Designing an antibody against an RNase A-like domain

The target is an RNase A-like domain-containing protein from Enterobacterales: MPPPELHERIIQSKGVLDLSGSFSSLEIAEAAISQALHNNREWIKLWAASKPRHNMTISYDVGKTVGYVVQKGSNTTYKATKIRVALKYQTYNNKPYYIITSFPDK

The starting antibody Fv, numbered sequentially along each chain: VH: QITLKESGPTLVKPTQTLTLTCTFSGFSMDTGRIIISWIRQPPGKALEWLASILWSGRTTNNPSLKSRLTVTKDTSKNQVVLTMTNMDPVDTATYYCARLEYDNSFHPAFDIWGQGTLVTVSS VL: DIQMTQSPSSLSTSVGDRVTITCRASQDINDRLAWYQQKPGKAPKLLIYAADTLYSGVASRFSGSGSGTDFTFTISSLQPEDVATYFCQQSQRGLFTFGQGTKLEIK

Predicted complex (target, then binder):
Amino acid sequence: MPPPELHERIIQSKGVLDLSGSFSSLEIAEAAISQALHNNREWIKLWAASKPRHNMTISYDVGKTVGYVVQKGSNTTYKATKIRVALKYQTYNNKPYYIITSFPDK
Amino acid sequence: QITLKESGPTLVKPTQTLTLTCTFSGFSMDTGRIIISWIRQPPGKALEWLASILWSGRTTNNPSLKSRLTVTKDTSKNQVVLTMTNMDPVDTATYYCARLEYDNSFHPAFDIWGQGTLVTVSS
Amino acid sequence: DIQMTQSPSSLSTSVGDRVTITCRASQDINDRLAWYQQKPGKAPKLLIYAADTLYSGVASRFSGSGSGTDFTFTISSLQPEDVATYFCQQSQRGLFTFGQGTKLEIK
Repeated sequence: MPPPELHERIIQSKGVLDLSGSFSSLEIAEAAISQALHNNREWIKLWAASKPRHNMTISYDVGKTVGYVVQKGSNTTYKATKIRVALKYQTYNNKPYYIITSFPDK
Repeated sequence: QITLKESGPTLVKPTQTLTLTCTFSGFSMDTGRIIISWIRQPPGKALEWLASILWSGRTTNNPSLKSRLTVTKDTSKNQVVLTMTNMDPVDTATYYCARLEYDNSFHPAFDIWGQGTLVTVSS
Repeated sequence: DIQMTQSPSSLSTSVGDRVTITCRASQDINDRLAWYQQKPGKAPKLLIYAADTLYSGVASRFSGSGSGTDFTFTISSLQPEDVATYFCQQSQRGLFTFGQGTKLEIK
């Protein structure tokens, strides 16, 4: 359930992962993404400073339920405490990168 | 087959400068996802990270040793070079180079290590 | 600066036993924790990364768990070839620190 603002900046990536998931709410998604970016800030700086030719995907374990995931090829859902955030190295809003997508993950 | 190998002197006198070379094969540093690091282990003690270098040439040094360390690369020779100044007997250790690869999942860990070279600093 | 404290420092147990080693970080490192095996005279070998993910080619008897500051490494059934020193390592900010190690012996 990405919120509308996140949707404008997030490209759905379910086709490249074995999992699909949804955040429990916009507020939970925003908080989780903010924590993930902050927690990974030094790695993001290092990645961006290298002028990469590849996207960066960060993972962050929030430590509490942020949404749910469905295992590929299964009807089983799992509560997720982790998220992924995909970043593209391309100038946007005066930053050297922007968020492509984010989703809960196992 | 991916390999890393350390080479350089095994005996160094106090105050001298140590130069070690890490030669690697079976991968390219130019993918933008490879970091080569130097890590040492004094006999019977814990591992200590020294410095890292990215494919771009950007480096990160252990703050406690920052002024003593220089890391450079020559990607045409598949080499990374550590220079460590003002050696002291407490710097006696096995010196390793190691590869850190991070991918779409971002899990920075040293997946391939060289065999290590023991450097003794003796007065 | 993030310090890693392992427990116990040494452990002696029997073949087939379950082995548990813990690692505590002085600060929240999320899941950026790896476990290594080191045999005498050899370089470390990566076993587990991202706290709980088994590295390719590593035996399934090895596992890891934890997040934040408290982490556990488990060998489900100890084998003779598992005699080694085991280290945890954090990678929270690209400044790496290692635990002091746990020496594992049989008997």

All structures and binding outcomes here come from computed predictions of the interface, and none has been measured.

1. What does heavy P108R + light Q92I do to the starting design, the first running best? Heavy Pro108 rests against target Trp43, which also hydrogen-bonds to the backbone of light Gln92. The variant is predicted to bind worse and is dropped. No reliable binding pose emerges, perhaps because a long, charged arginine fits poorly beside the tryptophan ring.

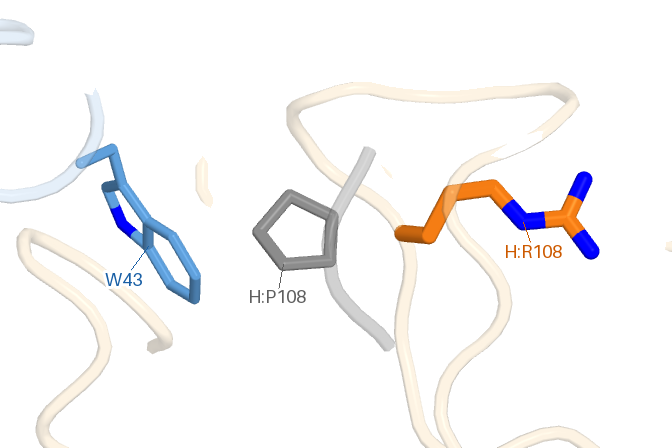
Heavy P108R near target Trp43, overlaid on the earlier pose, with the old side chain gray, the new one orange and the target blue. These views use one predicted model apiece and draw its polar contacts as dashes; the text goes by what most predictions agree on, which may be fewer bonds.

2. How does heavy T60E + light S91L fare? Heavy Thr60 grazes target Leu46, and the backbone of light Ser91 hydrogen-bonds to target Trp43. The modelled interface deteriorates, so neither mutation is kept. The antibody's placement is uncertain, but a charge near Leu46 or extra bulk near Trp43 could be responsible.

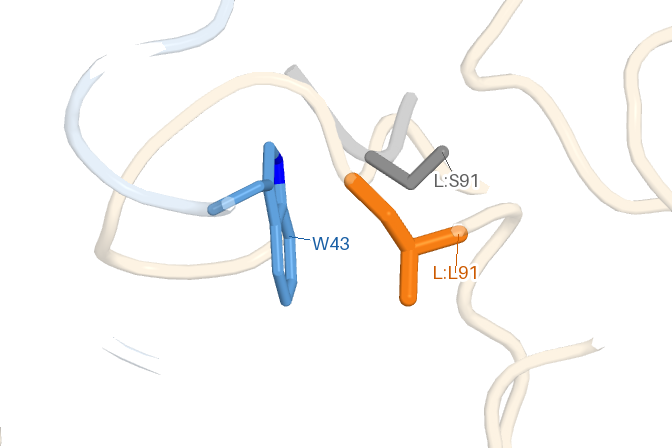
Light S91L beside target Trp43.

3. What follows from heavy L54V + heavy Y102R + light N30K? Heavy Leu54 contacts target Leu46, and heavy Tyr102 brushes target Trp47. Light Asn30 lies against target Tyr60 and Asp61, hydrogen-bonding to the latter's backbone. The set is predicted to weaken binding and is discarded. Without a dependable pose, lost hydrophobic packing is only a possible explanation.

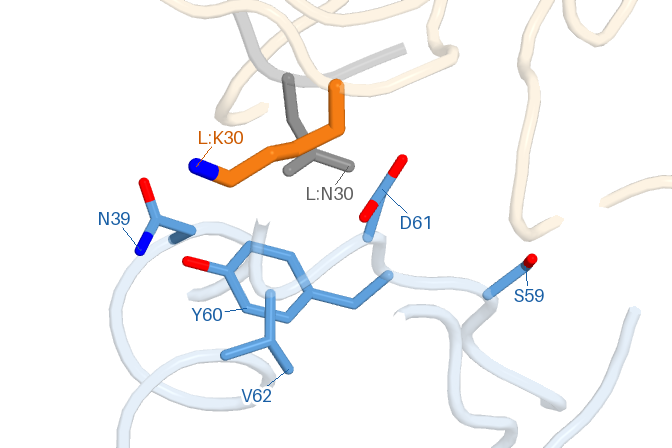
Light N30K with target Tyr60, Asp61 and their neighbours.

4. Does heavy T60I + light Q92Y change the picture? Heavy Thr60 hardly reaches target Leu46, while light Gln92 bonds to target Trp43 through its own backbone. Predicted binding is about the same, and the running best stands. Heavy Ile60 now packs against Leu46, and light Tyr92 touches and hydrogen-bonds to target Asn39. These gains may merely offset the lost Trp43 bond.

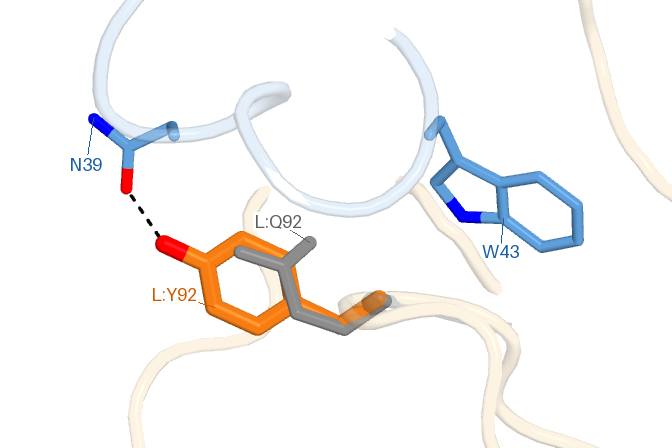
Light Q92Y with target Asn39 and Trp43.

5. What about two glutamates, heavy S105E + light D31E? Heavy Ser105 hydrogen-bonds to target Arg84, and light Asp31 forms a salt bridge with target Lys82. The modelled interface holds level, and the pair is not adopted. Heavy Glu105 makes a salt bridge with Arg84. Light Glu31 keeps its bridge but sits near target Asp61, where repulsion may cancel any gain.

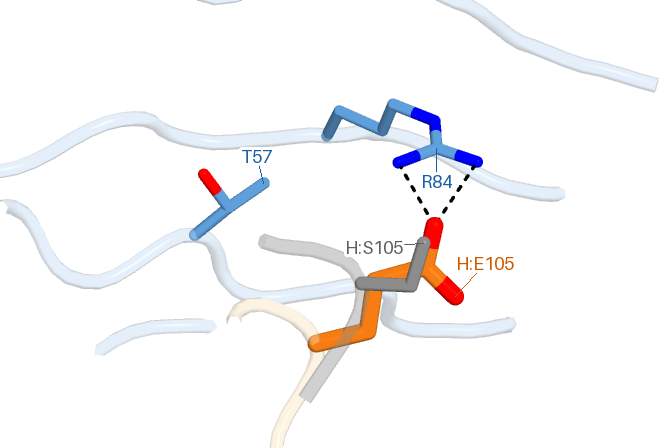
Heavy S105E with target Thr57 and Arg84.

6. What is the effect of heavy R58E + heavy L100V + light N30V? Heavy Arg58 leans on target Ala49, heavy Leu100 has no lasting target contact, and light Asn30 meets target Tyr60 and Asp61. The variant is predicted to bind worse and is set aside. Its pose is unresolved, though valine could not supply a side-chain hydrogen bond to Asp61.

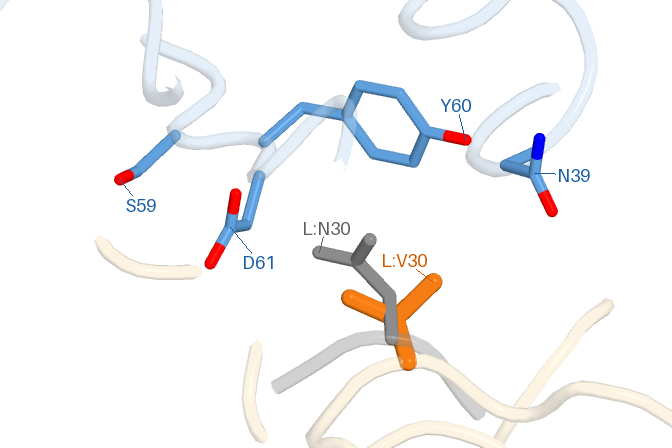
Light N30V with target Asn39, Ser59, Tyr60 and Asp61.

7. How does heavy S105G + light N30L + light R93L compare? Heavy Ser105 bonds to target Arg84, and light Asn30 to the backbone of target Asp61. Light Arg93 touches target Glu42, close to the positive target Arg41. The mutations are predicted to weaken binding and are dropped. No clear pose results; losing two hydrogen-bonding side chains may outweigh any relief from repulsion.

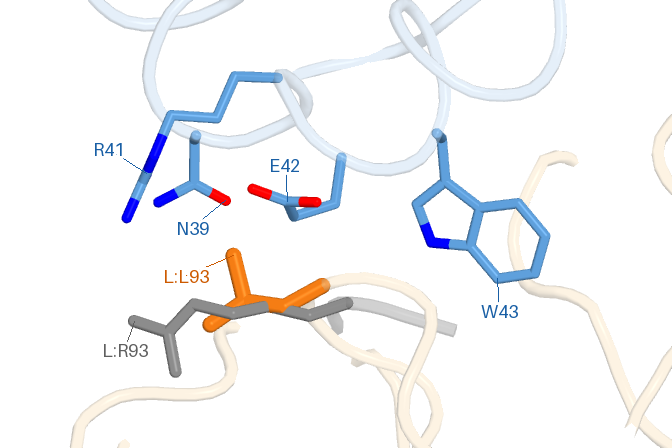
Light R93L with target Asn39, Arg41, Glu42 and Trp43.

8. What happens with heavy T31L + heavy S56Y + heavy P108Q? The backbone of heavy Thr31 bonds to target His54, while heavy Ser56 and Pro108 contact target Ser50 and Trp43, respectively. The modelled interface deteriorates, leaving the running best unchanged. The variant cannot be placed with confidence, possibly because the larger side chains crowd the target.

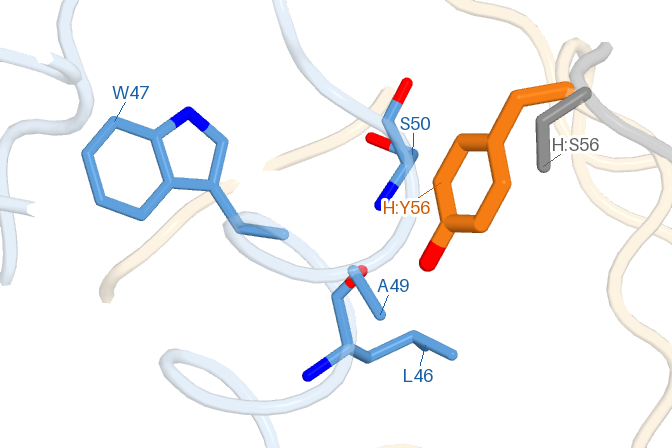
Heavy S56Y overlaid on the earlier pose, near target Leu46, Trp47, Ala49 and Ser50.

9. Where does heavy L100W + heavy S105E + light R32H lead? Heavy Leu100 lacks a consistent target partner, heavy Ser105 bonds to target Arg84, and light Arg32 hydrogen-bonds to target Asn39 and Asn40. The variant is predicted to bind worse and is discarded. Its contacts are uncertain. Since variant 5 tolerated heavy Glu105, suspicion falls on the bulky tryptophan or the shorter histidine.

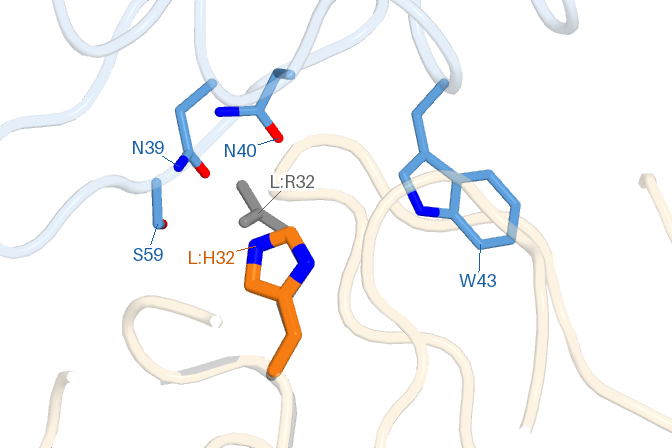
Light R32H overlaid on the earlier pose, near target Asn39, Asn40 and Trp43.

10. What comes of heavy W55Q + heavy P108W + light Q92W? Heavy Trp55 skims target Ser50 and Lys51, while heavy Pro108 and light Gln92 both engage target Trp43. The combination is predicted to weaken binding and is not kept. It has no trustworthy pose, and two new indole rings may be more than the space around Trp43 allows.

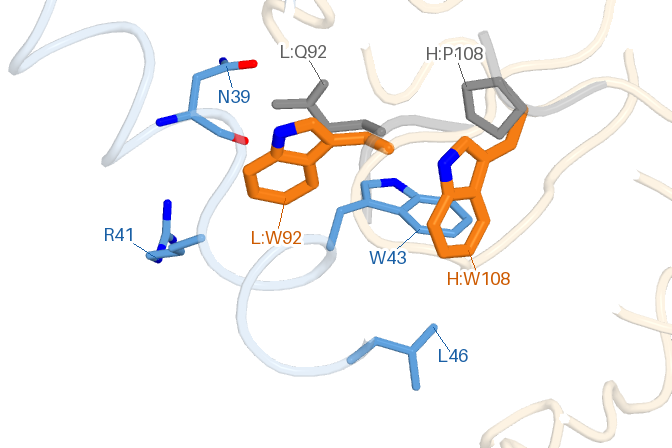
Light Q92W and heavy P108W overlaid on the earlier pose, near target Asn39, Trp43 and Leu46.

11. How does the design respond to light N30D + light Q92R? Light Asn30 bonds to the backbone of target Asp61, and the light Gln92 backbone to target Trp43. The modelled interface deteriorates, and the pair is dropped. The new geometry is unclear, but an aspartate next to Asp61 could be repelled.

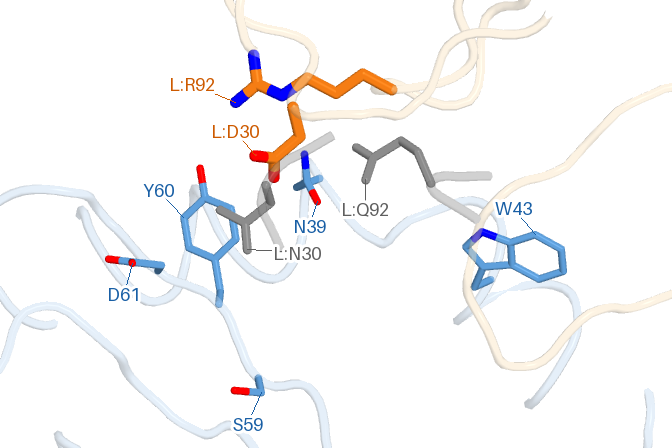
Light N30D and light Q92R with target Asn39, Trp43, Tyr60 and Asp61.

12. What does heavy I35R + heavy F106M + light N30S bring? Heavy Ile35 and Phe106 press against target Trp43, with Phe106 also meeting target Met56. Light Asn30 contacts target Tyr60 and Asp61. This variant is predicted to bind worse, so the starting design remains the running best. No settled pose appears; adding charge and removing a ring plausibly disrupts the hydrophobic cluster.

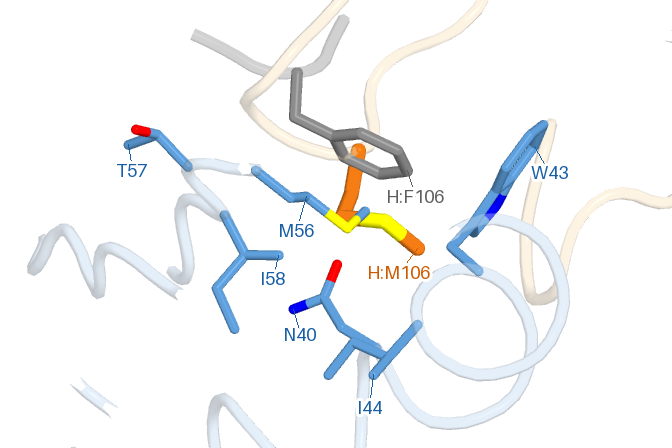
Heavy F106M overlaid on the earlier pose, near target Trp43, Ile44, Met56 and Ile58.

13. What happens with heavy R33Y + heavy N104R + light N30Q? Heavy Arg33 has no stable target contact, the heavy Asn104 backbone bonds to target Thr57, and light Asn30 meets target Tyr60 and Asp61. The variant is predicted to bind far better and becomes the running best. Heavy Tyr33 packs against target His54, while heavy Arg104 lies along target His54 and Met56 and retains the backbone bond. Light Gln30 preserves the asparagine's contacts. Heavy Leu54 gains target Ala49 and Ser50, and heavy Tyr102 gains Met56, although light Ser67 loses its bond to Asp61. Broader packing probably helps, but no single mutation can be credited.

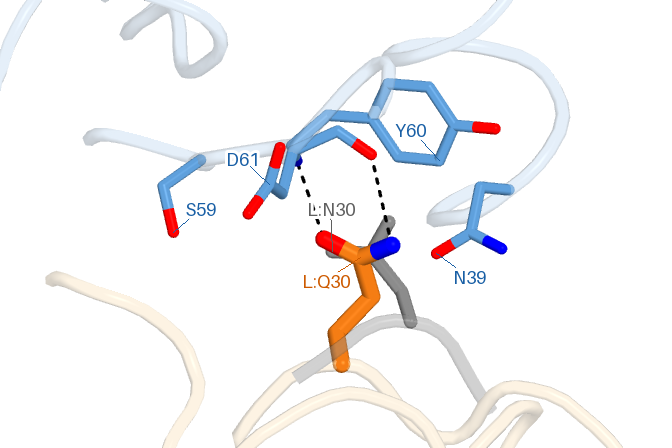
Light N30Q with target Asn39, Ser59, Tyr60 and Asp61.

14. How does heavy S56R + heavy Y102G affect this running best? Heavy Ser56 just reaches target Ala49, and heavy Tyr102 rests on target Met56. The modelled interface deteriorates sharply, and both mutations are discarded. No reliable pose remains. Glycine removes a ring and may loosen the loop, while arginine may crowd the target helix.

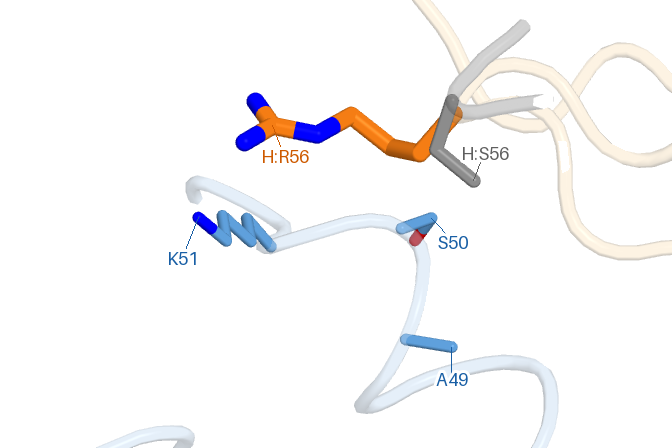
Heavy S56R overlaid on the earlier pose, near target Ala49, Ser50 and Lys51.

15. What about heavy Y102W + heavy S105E + heavy P108A? Heavy Tyr102 contacts target Met56, heavy Ser105 grazes target Met56, Thr57 and Arg84, and heavy Pro108 meets target Trp43. Predicted binding is essentially unchanged, so the running best stays. Heavy Trp102 covers target Trp43, Leu46 and Trp47, heavy Glu105 forms a salt bridge with Arg84, and heavy Ala108 still touches Trp43. Heavy Tyr33 and Arg104 add hydrogen bonds to target His54, while light Arg32 loses its packing against Trp43. These contacts do not explain the lack of gain.

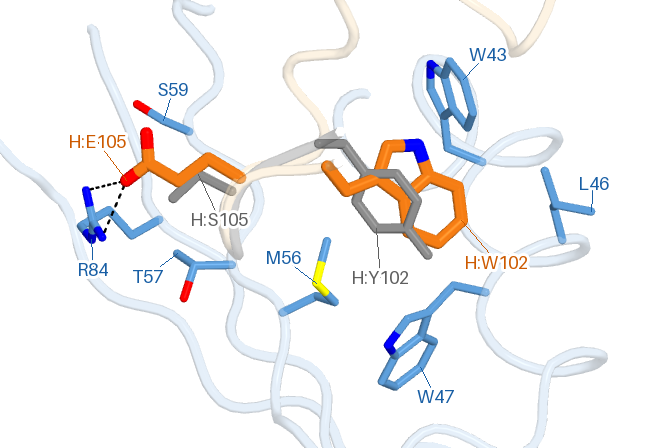
Heavy Y102W and heavy S105E with target Trp43, Leu46, Trp47, Met56 and Arg84.

16. What results from heavy R58E + heavy R104N + light Q30N, which restores two starting residues? Heavy Arg58 touches target Ala49, heavy Arg104 engages target His54, Met56 and Thr57, and light Gln30 meets target Tyr60 and Asp61. The set is predicted to weaken binding greatly and is dropped. Heavy Glu58 still touches Ala49, but heavy Asn104 only brushes Met56 and Thr57, and heavy Tyr102 shifts from Met56 to target Trp43. Light Asn30 keeps its bond to Asp61 without the packing there. The longer side chains probably matter, though the charge reversal at heavy 58 may also contribute.

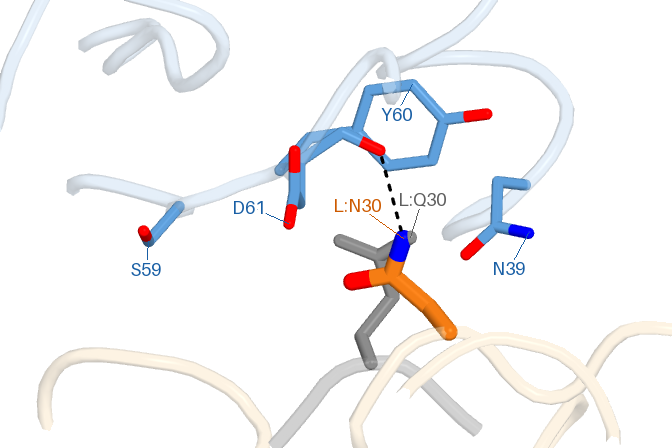
Light Q30N with target Asn39, Ser59, Tyr60 and Asp61.

17. How does heavy P108A + light G94L fare? Heavy Pro108 sits against target Trp43, and light Gly94 scarcely contacts target Glu42 and Trp43. The modelled interface improves, making this the running best. Heavy Ala108 keeps the Trp43 contact, while light Leu94 packs against target Glu42, Trp43 and Leu46, its backbone hydrogen-bonding to Glu42. Light Gln92 gains a bond to the backbone of target Asn39, and light Arg93 meets Glu42. Heavy Tyr102 trades target Met56 for Trp43, and heavy Leu54 releases target Ala49 and Ser50. Leucine may fill unused space, although neither mutation is tested alone.

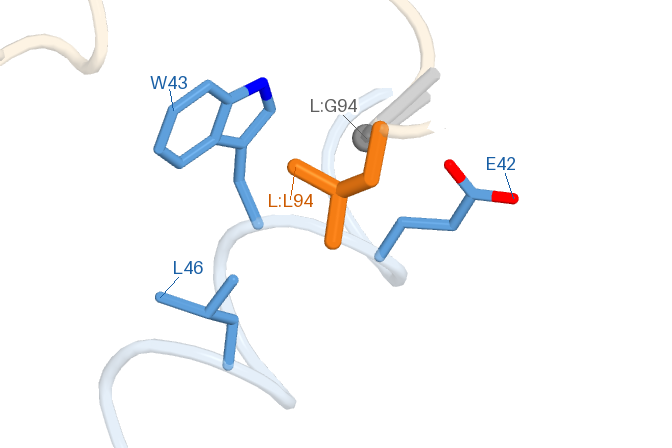
Light G94L with target Glu42, Trp43 and Leu46.

The overall best carries heavy R33Y + heavy N104R + heavy P108A + light N30Q + light G94L. It is predicted to bind far better than the start, with moderate confidence in its interface.

Its sequence: VH: QITLKESGPTLVKPTQTLTLTCTFSGFSMDTGYIIISWIRQPPGKALEWLASILWSGRTTNNPSLKSRLTVTKDTSKNQVVLTMTNMDPVDTATYYCARLEYDRSFHAAFDIWGQGTLVTVSS VL: DIQMTQSPSSLSTSVGDRVTITCRASQDIQDRLAWYQQKPGKAPKLLIYAADTLYSGVASRFSGSGSGTDFTFTISSLQPEDVATYFCQQSQRLLFTFGQGTKLEIK

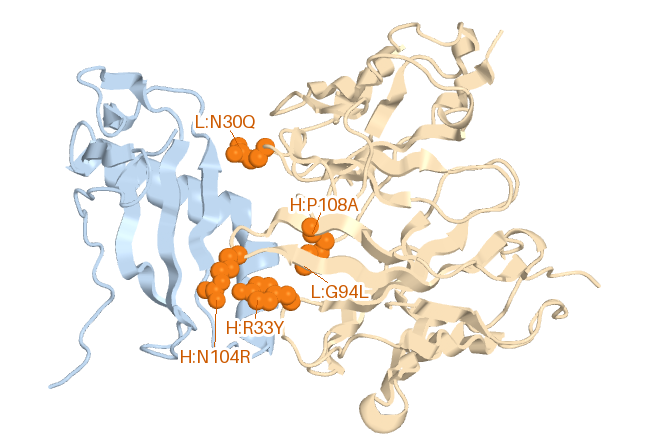
The final complex, with the target pale blue, the binder pale orange and side chains that differ from the start as orange spheres.

The predictions favor a binder that surrounds target Trp43 and Leu46 with hydrophobic side chains. Aromatic heavy Tyr102, heavy Phe106 and light Phe96 meet Trp43, alongside a small residue, alanine or proline, at heavy 108. Aliphatic heavy Ile35, heavy Leu54 and light Leu94 cover Leu46. Heavy Phe106 also reaches target Ile44, Trp47, Met56 and Ile58, spanning helix and strand.

Around this core, they favor a ring at heavy 33 against target His54, arginine at heavy 104 with its backbone paired to target Thr57, and a long neutral amide at light 30 beside target Tyr60 and Asp61. Light Arg32 and Gln92 supply hydrogen bonds to target Asn40 and Asn39, respectively, and light Arg93 forms a salt bridge with target Glu42.

Because the mutations come in groups, the cautions are inferences. The predictions disfavor charge or bulk at heavy 35 and 108, losing the ring at heavy 102 or 106, and replacing the amide at light 30. An added salt bridge to target Arg84 comes with no net predicted gain in either variant that forms it.